Client: The target is a bacterial DUF190 domain-containing protein: MQVPKNALLLRIFIGESDRDDGHPLYESIVLKAREMHLAGATVLRGPMGFGKSSRLHTTKILRLSEDLPLVIEIVDSEDKINSFLPVLETIMTSGLVTLEKVQVLQYGAVSS

The starting nanobody, numbered sequentially along its chain, is: EVQLVESGGGLVQAGGSLRLSCVASGITISNNANAWYRQPPGNERDWVATISKSRAYYADSVKGRFTVSRDNAKNTLYLQMNSLEPEDTATYYCWDYKYSIWGQGTLVTVSS

A model of the two together, with the target as the first chain:
């Protein structure tokens, strides 16, 4: 399977402590993406942010509540991304999901 | 016991229509993401369409010709296939996101 030159970038903004049926939501998303044979997924952790609740998410506050913002990025074909969006709709209760058109310059090994 | 059972496949001439059914037992499909995939002879399984809570998504190759729907009272997923082409010949499978299970498949043959 190859990722086409004209692809979609899916960005998923959630909290580190968000859950899907008792499991970390970011794990559920990444594992399901792998199961559905998406080309890859990368979880990025932000040092600070806030969402709809306006609760500040940061490690600078010395408290037990450490719910850092996460961004999950997935780049794949339109069909692959569209096959995945309804799965996200089912498991996410909150968060932000955005799509962006991108050009893929390289996918896979540069050399072996 | 969780099962998905497809039916409604058969032989149809190009330009014709078929309606596939997938009856779920042991689970309730009303809040899940449920999909149709197809496997053409000698090829890998390809995504066709997915329905979640209130939205449906389609592969480019079937958009405008196929409609996925769900009857929550009958716990049944449907795929209405119109304007069938020989390239639509495949075994069609239904799939459930939550249990990651497949049905046994139903064969659709489109003759020219």

Consultant: Every structure and binding effect discussed here is computed, not measured.

Client: Judge the S54L, Y97R variant: does predicted binding drop?

Consultant: Yes, it drops sharply, and no reliable binding pose emerges. The binder's Ser54 in CDR2 only grazes target Glu89, but Tyr97 in CDR3 rests against target Lys32, Val87, Thr90 and Ile91. Arginine there would bring positive charge beside Lys32, a plausible problem, though Leu54 could contribute. The starting design remains the baseline.

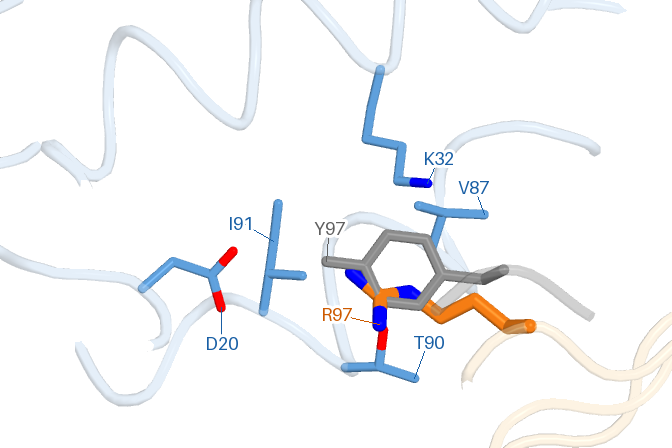
Y97R near target Lys32, Val87, Thr90 and Ile91, with the old side chain gray, the new one orange and target residues blue. In every panel, a dashed line is a polar contact in that particular model; only those that persist from model to model count as bonds in the text.

Client: Suppose someone swapped in A33V and Y57S. Would that be an upgrade?

Consultant: No, a predicted downgrade. In CDR1, valine at 33 shifts contact from target Pro86 to Val87 and Thr90. In CDR2, serine barely replaces Tyr57's packing against target Leu85 and Pro86. The binder's Ser52 also loses hold of Pro86 and Glu89, while its Arg55 gains a salt bridge to Glu89. Thinner coverage of Pro86 may be the cost.

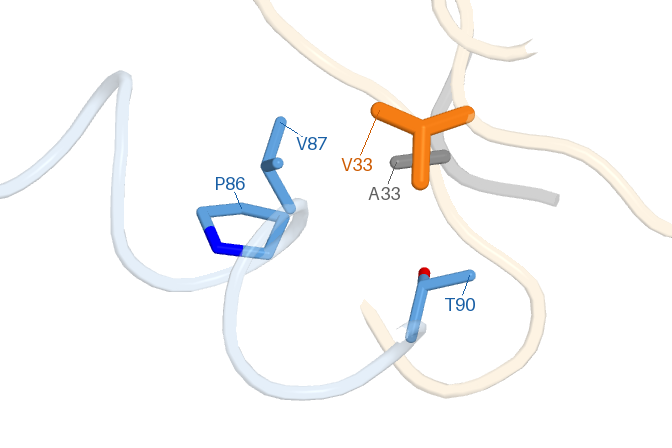
A33V beside target Pro86, Val87 and Thr90.

Client: Evaluate T50F with A59R: better binder, worse binder, or equivalent?

Consultant: A much worse binder in the predictions, with no dependable pose. Both changes lie in CDR2, where Thr50 presses on target Pro86 and Ala59 just brushes Asp79. Arginine could in principle suit that acid, so I suspect crowding by phenylalanine, but the pair cannot be separated.

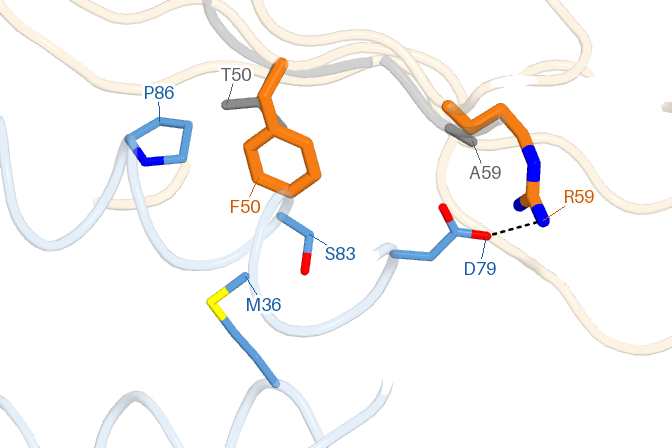
T50F and A59R with target Met36, Asp79, Ser83 and Pro86.

Client: Classify the effect of A33I, T50V and W95Y on affinity: enhancing, neutral, or detrimental?

Consultant: Strongly detrimental, as modelled, and the complex has no trustworthy arrangement. Ala33 and Thr50 both meet target Pro86, while Trp95 in CDR3 lies against target Met36. Adding bulk, removing a hydroxyl and shrinking a ring all at once may spoil a close fit.

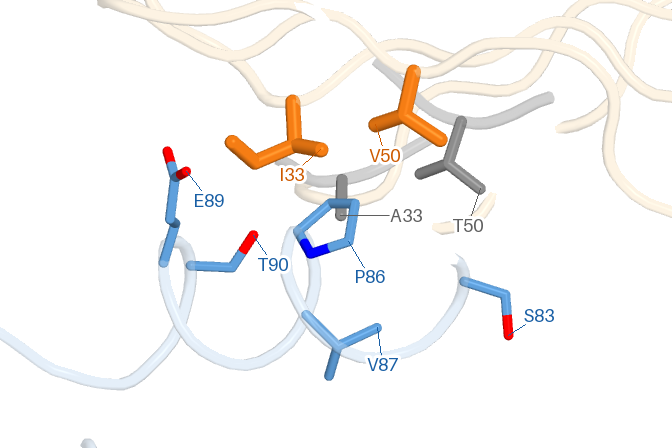
A33I and T50V near target Ser83, Pro86, Val87 and Thr90.

Client: Do N32S, S54T and Y57H give better affinity than the baseline has?

Consultant: No, about equal predicted affinity. Binder position 32 in CDR1 scarcely reaches target Thr90 either way. His57 keeps the packing on target Leu85 and Pro86 and adds Asn82. Thr54 hydrogen-bonds to target Glu89 and Arg55 pairs with it, but Ala33 leaves Pro86. Gains and losses may cancel, and the baseline stands.

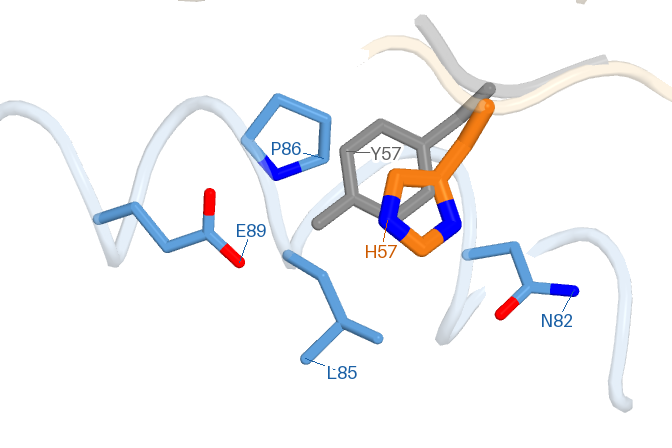
Y57H among target Asn82, Leu85, Pro86 and Glu89.

Client: Before I put S54R, Y97E and S100P on the order sheet, tell me: do they hurt binding?

Consultant: No, they are predicted to help, and this becomes the baseline. Glu97 gives up tyrosine's packing on target Thr90 and Ile91, but keeps the backbone hydrogen bond to Lys32 and adds a salt bridge with it. In CDR3, Pro100 trades serine's hydrogen bonds to target Lys32 and Glu35 for packing against Glu35. Arg54 hardly contacts target Glu89, although Arg55 and Tyr57 now bond to it. No single change can take the credit.

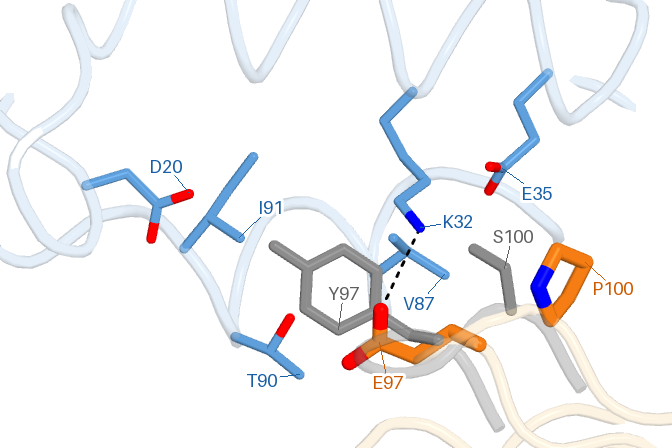
Y97E and S100P with target Lys32, Glu35, Val87, Thr90 and Ile91.

Client: Judge P100M: does binding drop?

Consultant: Yes, the prediction drops. Methionine lies against target Glu35 just as proline does, and the binder's Tyr57 loses contact with target Asn82. The local contacts explain little. Proline restricts the backbone, so it may hold CDR3 in a useful shape.

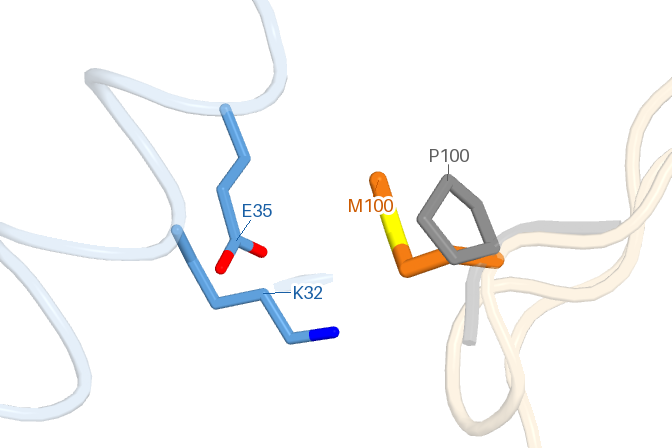
P100M beside target Lys32 and Glu35.

Client: Suppose someone swapped in N32H, Y57F and W95N. An upgrade?

Consultant: No, a computed downgrade. Binder position 32 stays peripheral. Phe57 keeps the packing on target Asn82, Leu85 and Pro86 but lacks the hydroxyl that bonds to Glu89. Small, polar Asn95 abandons tryptophan's contacts with target Met36 and Val87, and Pro100 slips off Glu35. Uncovering that hydrophobic patch seems the likeliest cost.

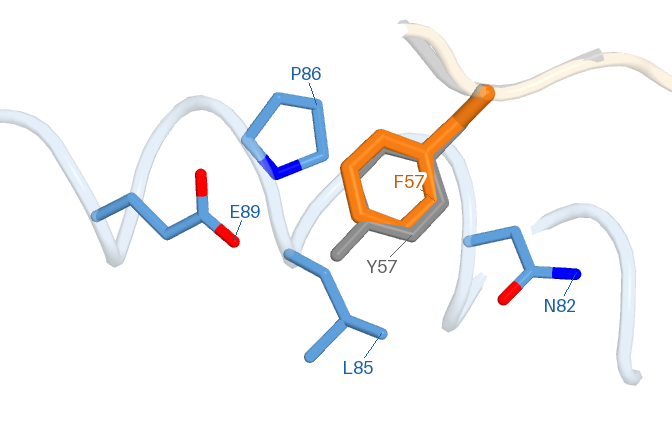
Y57F with target Asn82, Leu85, Pro86 and Glu89.

Client: Evaluate Y57T: better, worse, or equivalent?

Consultant: A better binder, as predicted, and the new baseline. Threonine gives up tyrosine's contacts with target Leu85 and Glu89, but still packs against Asn82 and Pro86 and hydrogen-bonds to Asn82's backbone. The binder's Arg55 also settles onto Pro86. This change stands alone, so the gain belongs to it. Threonine probably suits the spot by combining a short-reach hydroxyl with a methyl for packing, which serine lacks.

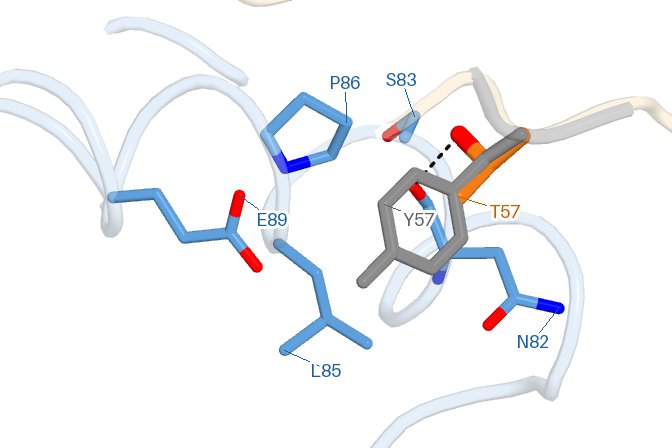
Y57T near target Asn82, Leu85, Pro86 and Glu89.

Client: Classify A33L, I51L and S52E: enhancing, neutral, or detrimental?

Consultant: Severely detrimental in the model, leaving no credible pose. Ala33 now sits against target Val87, Ser52 rests on Pro86, and Ile51 in CDR2 makes only glancing contact. Leucine at 33 may be too large, and glutamate at 52 would put negative charge near target Glu89.

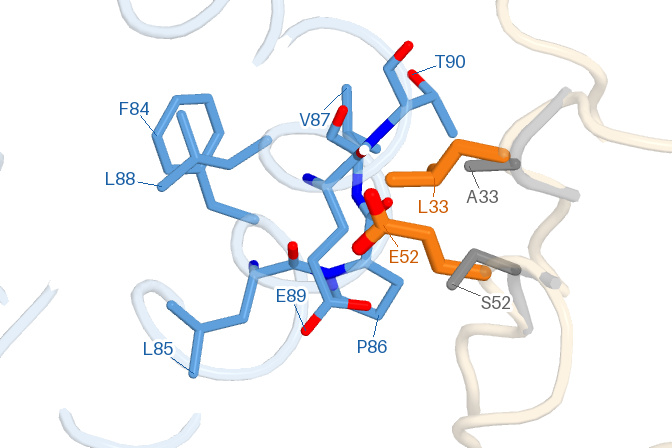
A33L and S52E, superimposed on the baseline's pose, near target Pro86, Val87, Glu89 and Thr90.

Client: Do R55L and E97Y give better affinity than the baseline has?

Consultant: Yes, better predicted affinity, so both carry forward. Leu55 in CDR2 gives up arginine's salt bridge to target Glu89 and covers Leu85 along with Pro86. Restoring Tyr97 sacrifices the salt bridge to target Lys32 and a hydrogen bond to Thr90, but packs against Val87, Thr90 and Ile91. Their shares are unknown, yet together they suggest that burying nonpolar surface is worth more here than those charge pairs.

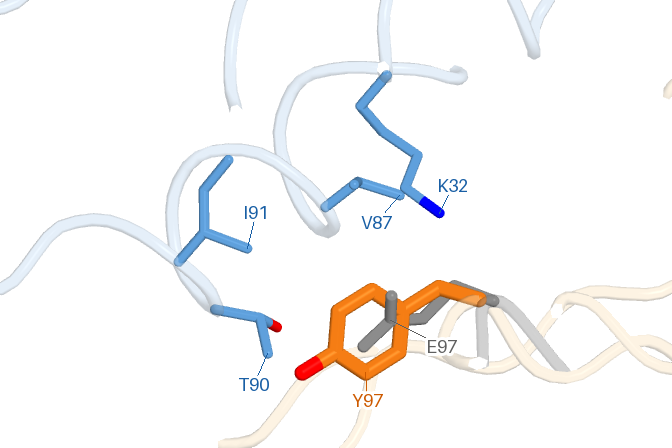
E97Y with target Lys32, Val87, Thr90 and Ile91.

Client: Before I order A33L with Y97S, tell me: does it hurt binding?

Consultant: Yes, predicted binding suffers badly, and no convincing pose appears. Serine is too small to replace Tyr97 across target Val87, Thr90 and Ile91, while leucine adds bulk where Ala33 already meets Val87. A gap beside a crowded spot would explain it, though either might suffice.

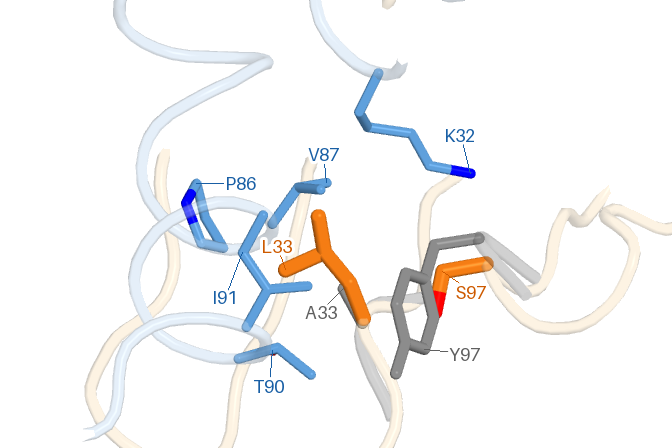
Y97S and A33L, superimposed on the baseline's pose, with target Lys32, Val87, Thr90 and Ile91.

Client: Judge the A33W, T50F, T57N variant: does binding drop?

Consultant: Yes, steeply in the predictions, with no reliable placement. Large rings replace Ala33 and Thr50, which fit against target Val87 and Pro86, and crowding seems likely. Phenylalanine also cannot make Thr50's hydrogen bond to the backbone of target Ser83, and Asn57 alters the residue that bonds to target Asn82.

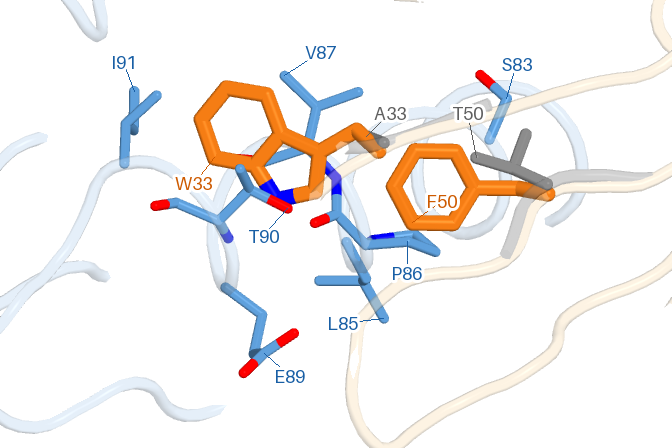
A33W and T50F, superimposed on the baseline's pose, near target Ser83, Pro86, Val87 and Thr90.

Client: Suppose someone swapped in P100L. Would that be an upgrade?

Consultant: No, a predicted downgrade. Leucine still touches target Glu35, but Trp95 loses target Met36 and Val87, and Tyr97 trades Thr90 for Met36. New polar links from binder Arg54 to target Glu89 and binder Lys63 to target Glu78 apparently do not compensate. As with methionine, this suggests proline helps position the loop.

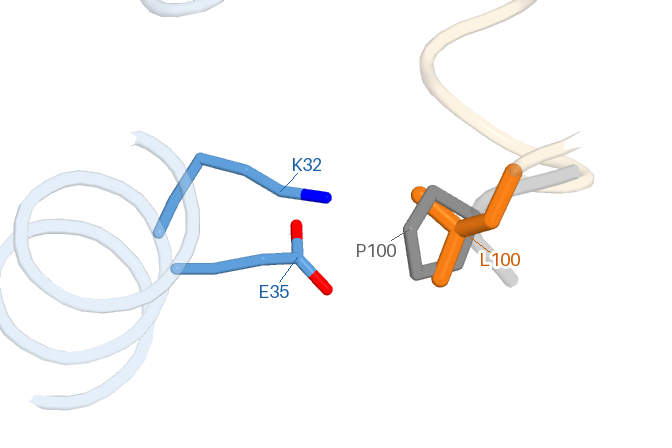
P100L beside target Lys32 and Glu35.

Client: Evaluate T50V with W95Y: better, worse, or equivalent?

Consultant: Worse, as computed. Valine has threonine's shape and packs against target Ser83 and Pro86, but cannot hydrogen-bond to Ser83's backbone. Tyr95 only skims target Glu35, leaving Met36 and Val87, and Tyr97 loses Thr90 and Ile91. Hydrogen bonds form elsewhere, but even these conservative changes seem to loosen the central packing.

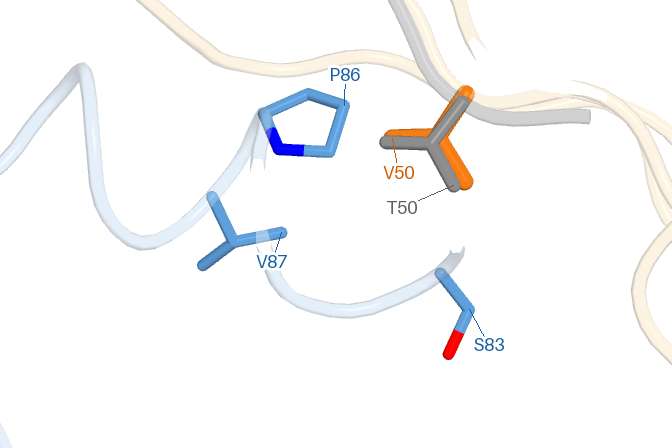
T50V near target Ser83, Pro86 and Val87.

Client: Classify A33V with L55G: enhancing, neutral, or detrimental?

Consultant: Highly detrimental to predicted affinity. Val33 reaches target Pro86 and Thr90 as well as Val87, but Gly55 has no side chain to cover Leu85 and Pro86. Binder Ser52 loses Pro86 and Glu89, and Thr57 loses its bond to target Asn82. Ser52 lets go in both A33V variants, so valine may be pushing CDR2 away.

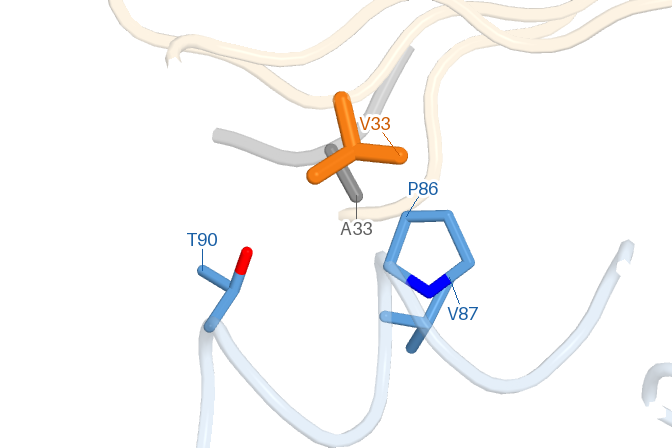
A33V with target Pro86, Val87 and Thr90.

Client: Do Y97L and P100M give better affinity than the baseline has?

Consultant: No, far poorer predicted affinity. Leu97 packs against target Lys32, Val87 and Thr90, but misses Ile91 and loses the backbone hydrogen bond to Lys32. Met100 keeps contact with target Glu35, while Trp95 comes off Met36. P100M is already unfavorable alone in an earlier baseline, so leucine's share is uncertain.

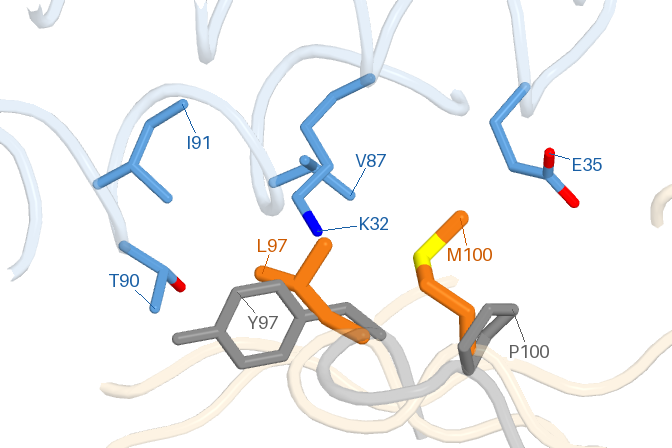
Y97L and P100M near target Lys32, Glu35, Val87, Thr90 and Ile91.

Client: Which design comes out best overall?

Consultant: The one carrying S54R, R55L, Y57T and S100P, with Tyr97 restored. It is predicted to bind far better than the start, through a confidently modelled interface in which Arg54 forms a salt bridge with target Glu89.

Its sequence is: EVQLVESGGGLVQAGGSLRLSCVASGITISNNANAWYRQPPGNERDWVATISKRLATYADSVKGRFTVSRDNAKNTLYLQMNSLEPEDTATYYCWDYKYPIWGQGTLVTVSS

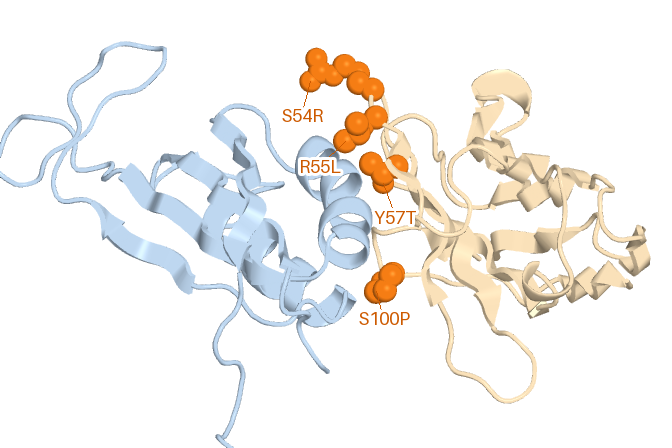
The final complex, with the target pale blue, the binder pale orange and side chains that differ from the start as orange spheres.

Client: So what does this target want from a binder?

Consultant: The predictions favor close packing on its helical surface, around Leu85, Pro86, Val87, Thr90, Ile91 and nearby Met36. In CDR3, that means Trp95 over Met36 and Val87, Tyr97 across Val87, Thr90 and Ile91, and a rigid Pro100 beside Glu35. Glutamate at 97 is workable, plausibly thanks to target Lys32.

In CDR2, they favor leucine at 55 over target Leu85 and Pro86, with small hydroxyl residues around it: Thr50 and Thr57 bonding to the backbone of target Ser83 and Asn82, and Ser52 joining Arg54 at target Glu89. The binder's framework Trp47 and Asp60 meet the target around Asp79, though neither is varied.

Avoid replacing Pro100 with methionine or leucine. The other cautions come from combined changes and are less certain: anything larger than alanine at 33, a ring at 50, an acid at 52, glycine at 55, a smaller residue at 95, and arginine, serine or leucine at 97. The predictions favor keeping the central fit snug and its hydrophobic surface covered.